Single-swap candidates for a minibinder against Trichuris dynein light chain

The target is dynein light chain from Trichuris (the sequence may be one domain of it).

Target sequence: MCAARRFEVVCSPDMPEEMKLDALHSALEAIDSYTTAEDMTEHVKMFFDDVWTPSWCCIVGRRFHCSIPLDDYCFISVKLNDLTFLLFKSVR

Starting minibinder, 88 residues: GRIILNGDDIEFEDLDPDDPYERYFVLHILRQQLFAYGPEALEKAVEKLVKQDREFAEKMLKLFESRKHKKEFTLEVIEYLKKAIANN

Modelled complex:
Amino acid sequence: MCAARRFEVVCSPDMPEEMKLDALHSALEAIDSYTTAEDMTEHVKMFFDDVWTPSWCCIVGRRFHCSIPLDDYCFISVKLNDLTFLLFKSVR
Amino acid sequence: GRIILNGDDIEFEDLDPDDPYERYFVLHILRQQLFAYGPEALEKAVEKLVKQDREFAEKMLKLFESRKHKKEFTLEVIEYLKKAIANN
């Protein structure tokens, strides 16, 4: 069996590379450690609140679309196979 | 890059040592090997990684050591990487 790399990271402008790496890492930890979306999103959100300044929000789903006003929010979106983690925070 | 899984046996091909995202993907696969086959399989997988792509393993170690927040699994992988690199 061959495991191929299947992830994408997309973010608002000026997000540090280290923050994007943390988004991927914490999302991977979440899918490894938990089975419910509630636990997965809580894990990722709490990681970011702890490591990067609070208050982060996290949504996970298989098929959703969003429109995020970049004047008010920054975001990181991590797609892992068919799951997408959307992590966002008010910039005001 | 490509990771070939055959039960508790694992092989690494065409890993990109300059892509830090691939390093975290490999960490994810190593966690799956631990969950599926236990700590002996994890140690063997890390040894295999070092043997098959030393440059990737060294850069992976450097990246993980530089992170401020390290969970216990990441620390365990760091320890196995250091041991395998020293012994190879």

Every structure and outcome below was computed, not measured, so whether any of these designs really binds is unknown.

1. The first candidate carried Y24R, in the binder's first helix. By the model's reckoning, it was a weaker binder than the starting design, which stayed the running best. Y24 had rested its ring against L21 and H25 on the target. With R24 the model settled on no reliable placement, so there are no new contacts to compare. A likely reason is that a charged, flexible side chain replaced an aromatic one beside a partly greasy patch.

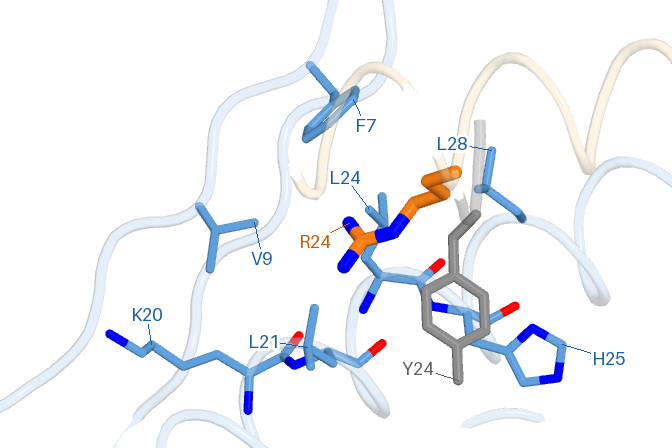
Close-up of Y24R laid onto the earlier design's pose, with the old side chain in gray, the new one in orange and target residues including L21, L24 and H25 in blue. These views use one predicted model apiece and draw its polar contacts as dashes; the text follows the consensus of the predictions, so the two can differ.

2. Next came E22R, two residues earlier in the same helix. Carrying E22R, the binder was predicted to bind worse than the running best, so E22 was kept. E22 had formed a salt bridge with the target's R5. The model gave no dependable pose for R22, but the swap sets positive charge where negative charge had faced an arginine, and repulsion probably contributed.

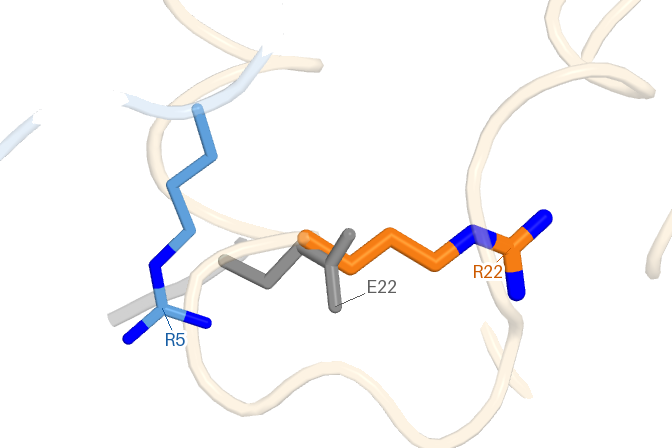
Close-up of E22R laid onto the earlier design's pose, with the target's R5.

3. This candidate changed the binder's first strand: L5K. For binding to the target, L5K was predicted to be strongly beneficial, and it became the new running best. L5 had paired with the target's M1 through backbone atoms only. In this model K5 showed no lasting contact of its own, while the binder's H28 now packed on the target's D32 and R31 on its E29. Those small shifts don't really explain so large a gain.

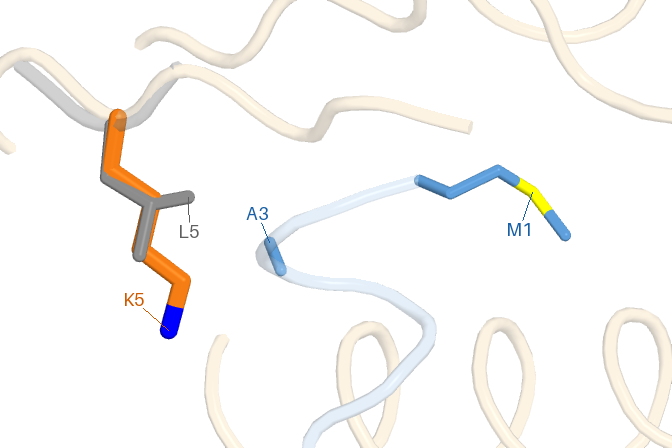
Close-up of L5K, with the target's M1 and A3.

4. With K5 in place, P20V was tried at the start of helix 1. Effect of P20V on target engagement: a large predicted reduction, so P20 stayed. P20 had packed on the target's L21. Valine is also nonpolar and could in principle touch the same leucine, but its placement was unresolved. The contacts leave the size of this loss unexplained.

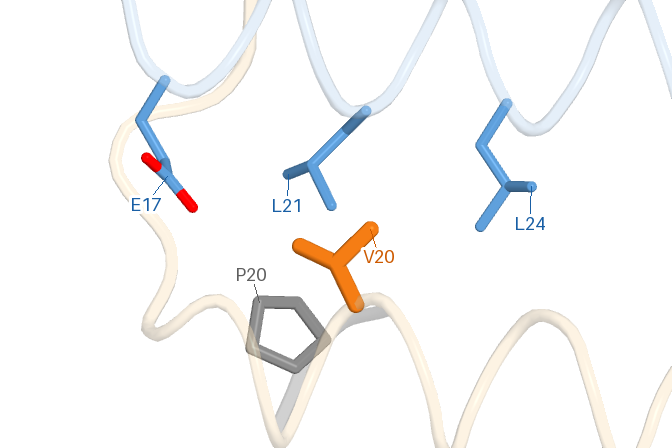
Close-up of P20V laid onto the earlier design's pose, with the target's E17, L21 and L24.

5. H28L sat further along helix 1. By the model's reckoning, it was a far weaker binder than the running best, and H28 was retained. H28 had packed on the target's L28 and D32 and hydrogen-bonded to D32. No trustworthy pose emerged for the binder's new L28. Leucine can fill space, but its side chain can't hydrogen-bond, which probably left D32 without its partner.

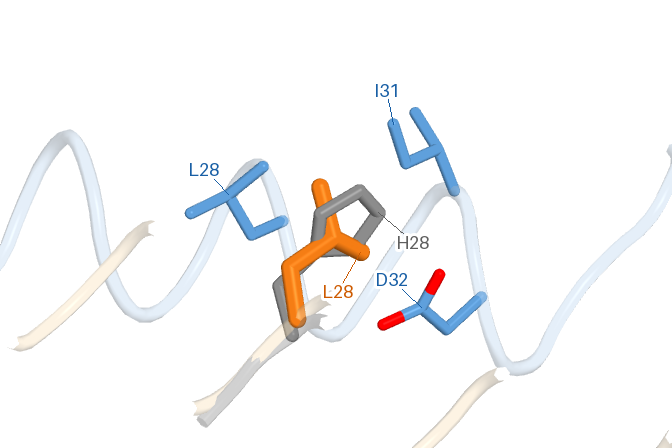
Close-up of H28L laid onto the earlier design's pose, with the target's L28, I31 and D32.

6. H69V moved to the loop after the binder's third helix. Carrying H69V, the binder was predicted to bind about like the running best, and the swap wasn't carried forward. H69 had packed on the target's V51; V69 only grazed it. Elsewhere, the binder's I4 picked up packing on C2 and its K71 on F47, which may have offset the thinner contact.

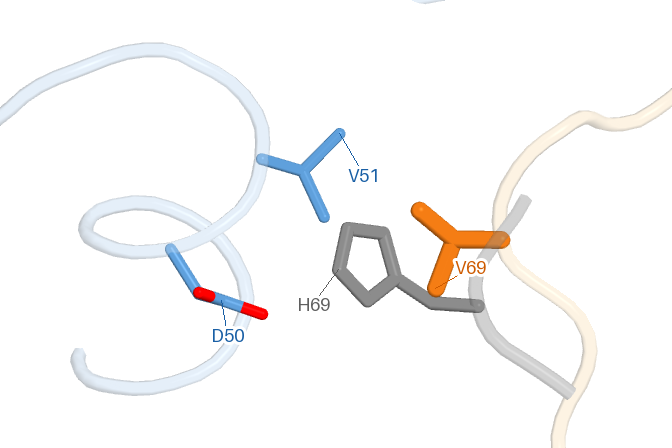
Close-up of H69V, with the target's D50 and V51.

7. Y24S returned to the position of the first candidate, now with K5 present. For binding to the target, Y24S was predicted to be severely detrimental, so the tyrosine remained. Y24 had again packed on the target's L21 and H25, and the model couldn't place S24 with confidence. Serine is small and has no ring. Together with Y24R, this suggests that neither length with charge nor a small polar group replaces the aromatic surface.

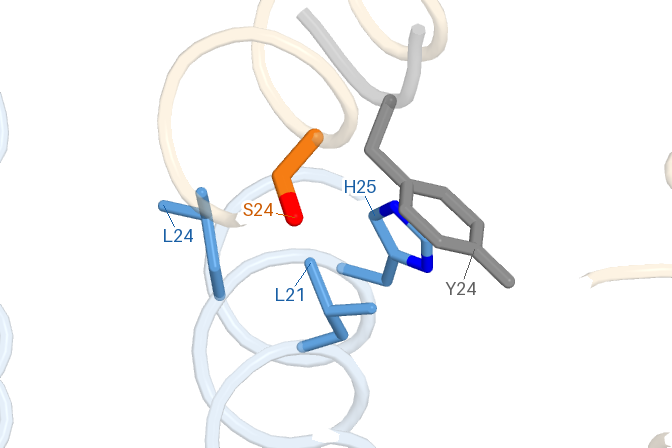
Close-up of Y24S, with the target's L21, L24 and H25.

8. K71S changed a loop residue near the binder's H69. Effect of K71S on target engagement: greatly reduced, by prediction, so K71 was kept. That is striking, because K71 had made only slight contact with the target's E29 and H43. S71 had no clear placement. Serine is shorter and uncharged, so it probably gave up any attraction to acidic E29, though such light contacts hardly account for the whole drop.

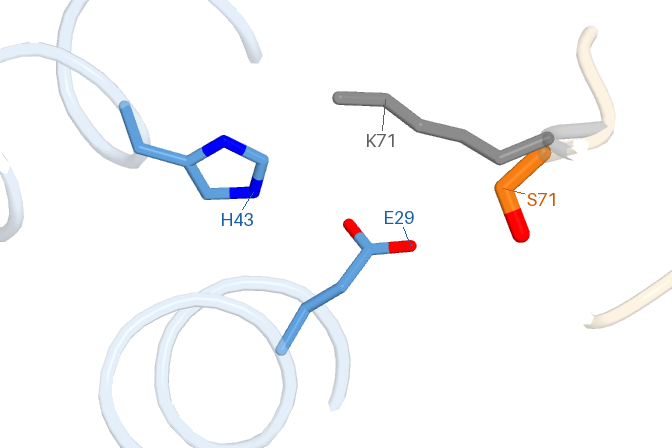
Close-up of K71S laid onto the earlier design's pose, with the target's E29 and H43.

9. H28F put an aromatic ring where H28L had put an aliphatic chain. By the model's reckoning, this candidate too was a far weaker binder than the running best, and H28 stayed. The histidine's packing on L28 and D32 and its hydrogen bond to D32 were the contacts at stake, and F28 had no settled pose. Phenylalanine restores a ring but not the polar atoms, so a ring alone seems insufficient beside this aspartate.

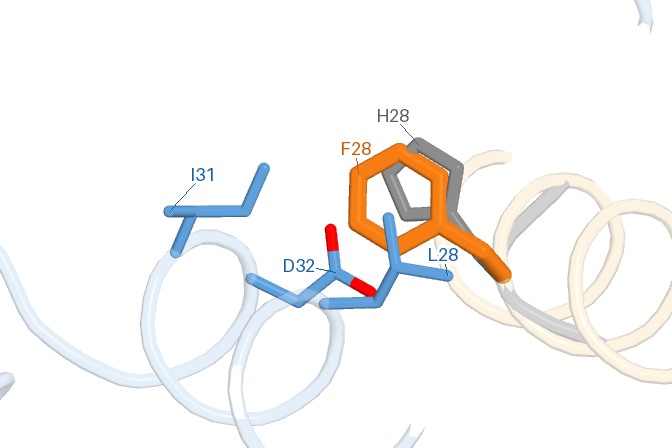
Close-up of H28F laid onto the earlier design's pose, with the target's L28, I31 and D32.

10. F35V lay near the end of helix 1. Carrying F35V, the binder was predicted to bind far worse than the running best, so F35 was kept. F35 had packed on the target's D32. V35 held no stable contact, and the binder's R31 also lost its packing on E29. Valine is much smaller, which probably left it short of the surface.

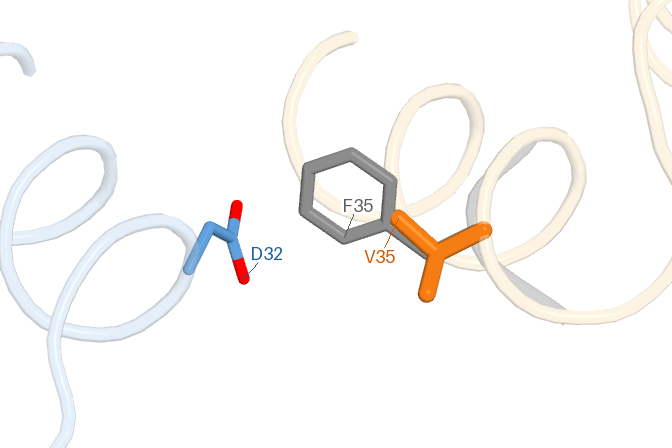
Close-up of F35V, with the target's D32.

11. F35I tested a somewhat larger aliphatic side chain at the same place. For binding to the target, F35I was predicted to be roughly neutral, and the running best kept F35. I35 still packed on the target's D32, as the phenylalanine had. Set beside F35V, this suggests that reach matters here more than aromaticity.

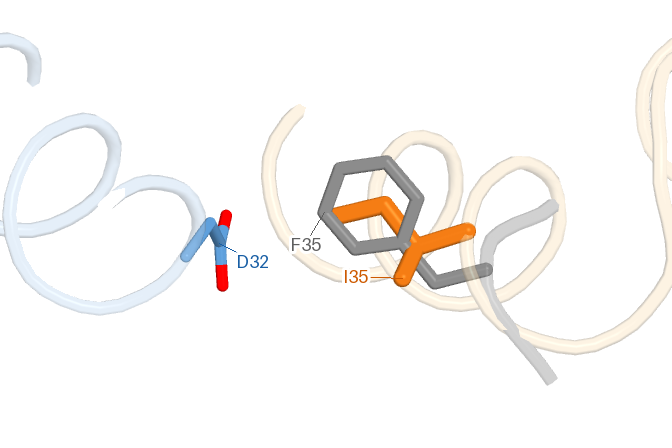
Close-up of F35I, with the target's D32.

12. Y21F removed a single hydroxyl from helix 1. Effect of Y21F on target engagement: a large predicted reduction, so Y21 stayed. Y21 had packed on the target's F7, V9, E17, K20, L21 and L24 and hydrogen-bonded to E17. F21 had no reliable pose. Since phenylalanine keeps the ring, the lost hydroxyl, and perhaps its bond to E17, is the natural suspect.

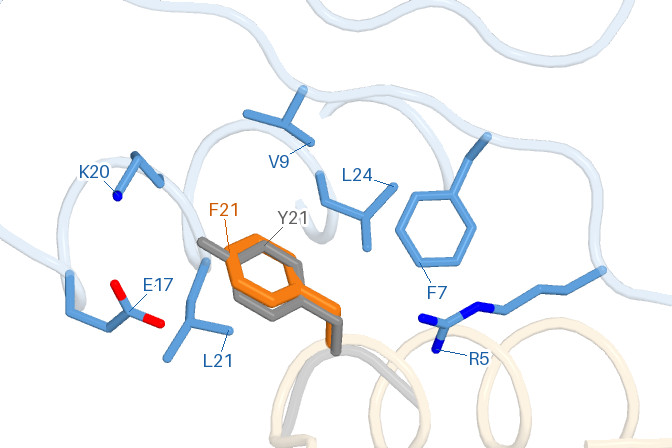
Close-up of Y21F, with target residues including F7, V9, E17, L21 and L24.

13. K71R kept the positive charge at the loop position where serine had been tried. By the model's reckoning, it was a stronger binder than the running best, and R71 was carried forward. K71 had only skimmed E29 and H43. R71 formed a salt bridge with the target's E29, hydrogen-bonded to H25 and S26, and packed on H25, S26 and F47. Arginine's larger, polar head probably allowed more simultaneous contacts. The binder's L27 also gained packing on H25, and R67 a hydrogen bond to the backbone of E18.

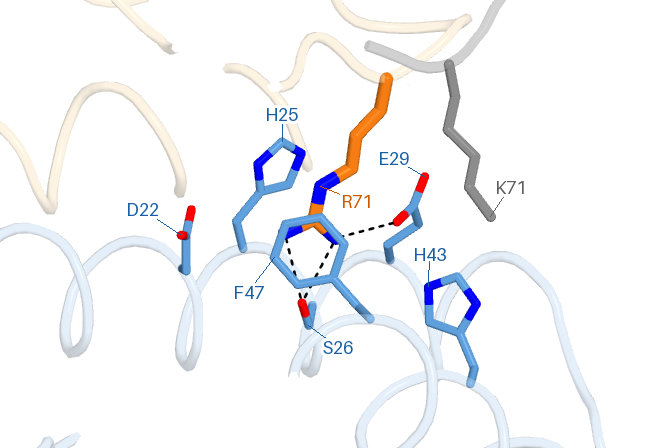
Close-up of K71R, with target residues including H25, S26, E29 and F47.

14. H28W placed a larger aromatic at position 28, now alongside K5 and R71. Carrying H28W, the binder was predicted to bind far worse than the running best, and H28 was retained. H28 had packed on the target's L28, I31 and D32 and hydrogen-bonded to D32; W28 was not placed convincingly. Tryptophan can hydrogen-bond, but it is much bulkier, so poor fit is a plausible cause.

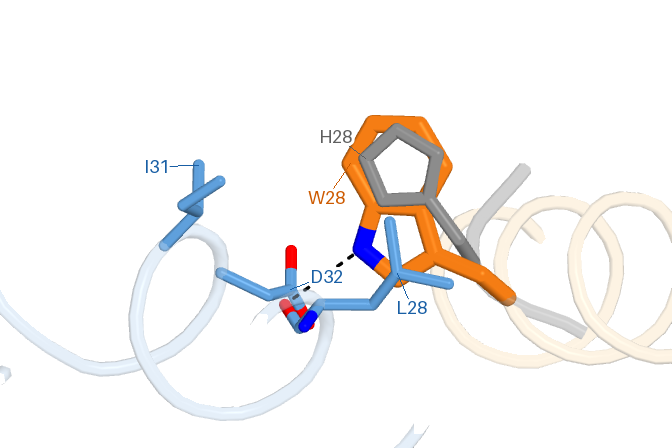
Close-up of H28W, with the target's L28, I31 and D32.

15. E22M replaced the acid with a neutral, nonpolar side chain. For binding to the target, E22M was predicted to be highly detrimental, so E22 remained. The salt bridge with the target's R5 was again at stake, and M22 had no firm pose. Like E22R, this swap removed the negative charge, which probably matters opposite an arginine.

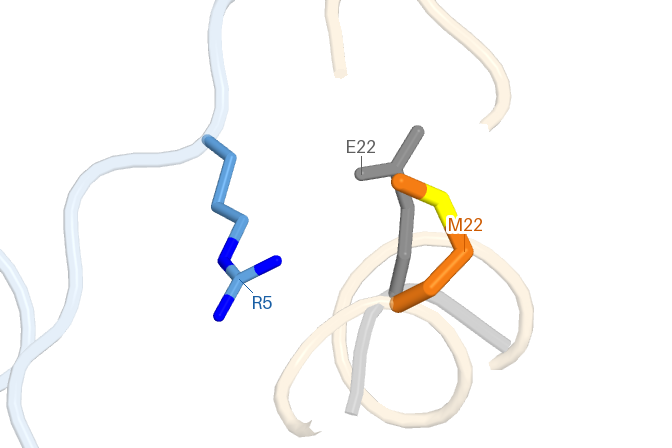
Close-up of E22M laid onto the earlier design's pose, with the target's R5.

16. L63F turned to the binder's third helix. Effect of L63F on target engagement: improved, by prediction, and F63 joined K5 and R71 in the new running best. L63 had made no lasting contact, whereas F63 packed on the target's L21, probably thanks to its larger ring. K68 gained packing on E18 and a hydrogen bond to it through K68's backbone, and H69 one to D22. In exchange, P20 lost its packing on L21, and Y21 its packing on F7 and its bond to E17.

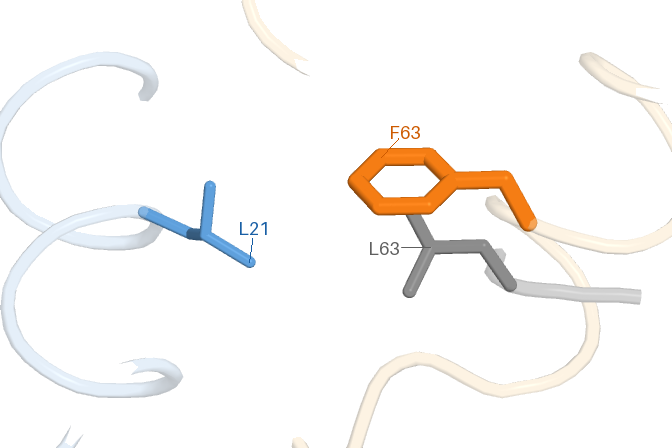
Close-up of L63F, with the target's L21.

17. R71M probed the loop arginine. By the model's reckoning, it was a far weaker binder than the running best, so R71 stayed. R71 had salt bridges with the target's D22 and E29, and hydrogen bonds to S26 and the backbone of D22. M71 still packed on H25, S26, E29 and F47 but had none of those polar links. Packing alone, it seems, doesn't replace the arginine's charge.

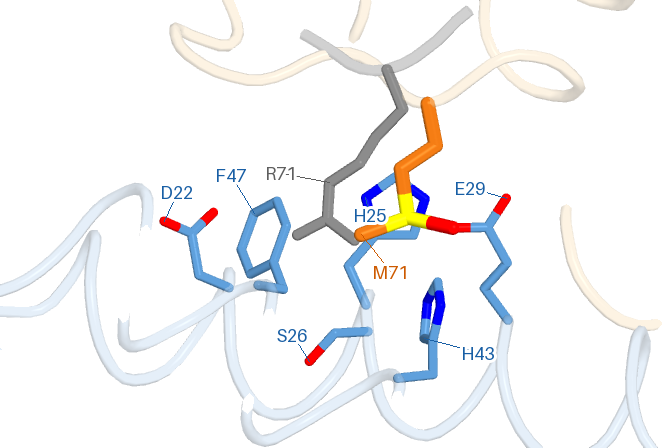
Close-up of R71M, with target residues including D22, H25, S26, E29 and F47.

18. F63I returned to helix 3. Carrying F63I, the binder was predicted to bind far worse than the running best, and F63 was kept. F63 had packed on the target's L21, while I63 had no well-defined position. Isoleucine is smaller and lacks the ring, so it probably covers that leucine less well.

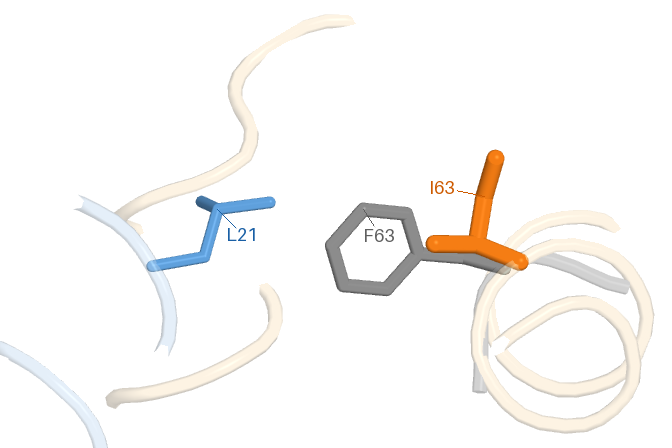
Close-up of F63I laid onto the earlier design's pose, with the target's L21.

The overall best was therefore the starting design with L5K/L63F/K71R, predicted to bind far better than the start.

Final sequence: GRIIKNGDDIEFEDLDPDDPYERYFVLHILRQQLFAYGPEALEKAVEKLVKQDREFAEKMLKFFESRKHKREFTLEVIEYLKKAIANN

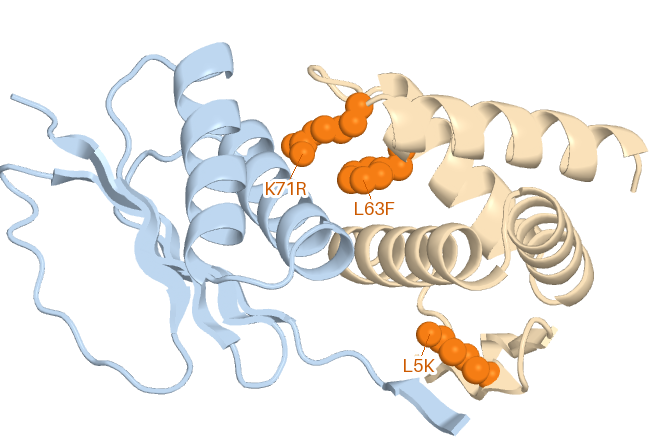
The whole final complex, target in pale blue and binder in pale orange, with the side chains that differ from the start as orange spheres.

So what does this target want from a binder? The predictions favor a first helix that keeps aromatic rings at Y21 and Y24 against the target's L21 and L24, with E22 facing R5. Y21's hydroxyl also seems to matter, but not clearly through E17, since the final model lacks that bond. H28 suits the spot by L28, I31 and D32, where leucine, phenylalanine and tryptophan all fared far worse. Position 35 needs enough nonpolar bulk to reach D32: phenylalanine or isoleucine, not valine. P20 is best left alone, for reasons the contacts don't show.

Beyond that helix, the predictions favor arginine at 71, where it can pair with D22 and E29; lysine was weaker, and serine and methionine did badly. Phenylalanine at 63 covers L21 better than leucine or isoleucine. Lysine at 5 helped greatly, though why is unclear, and position 69 tolerated valine when tested, before F63 brought H69 its bond to D22. The things to avoid are losing negative charge opposite R5, losing positive charge near D22 and E29, and trimming the rings that cover L21.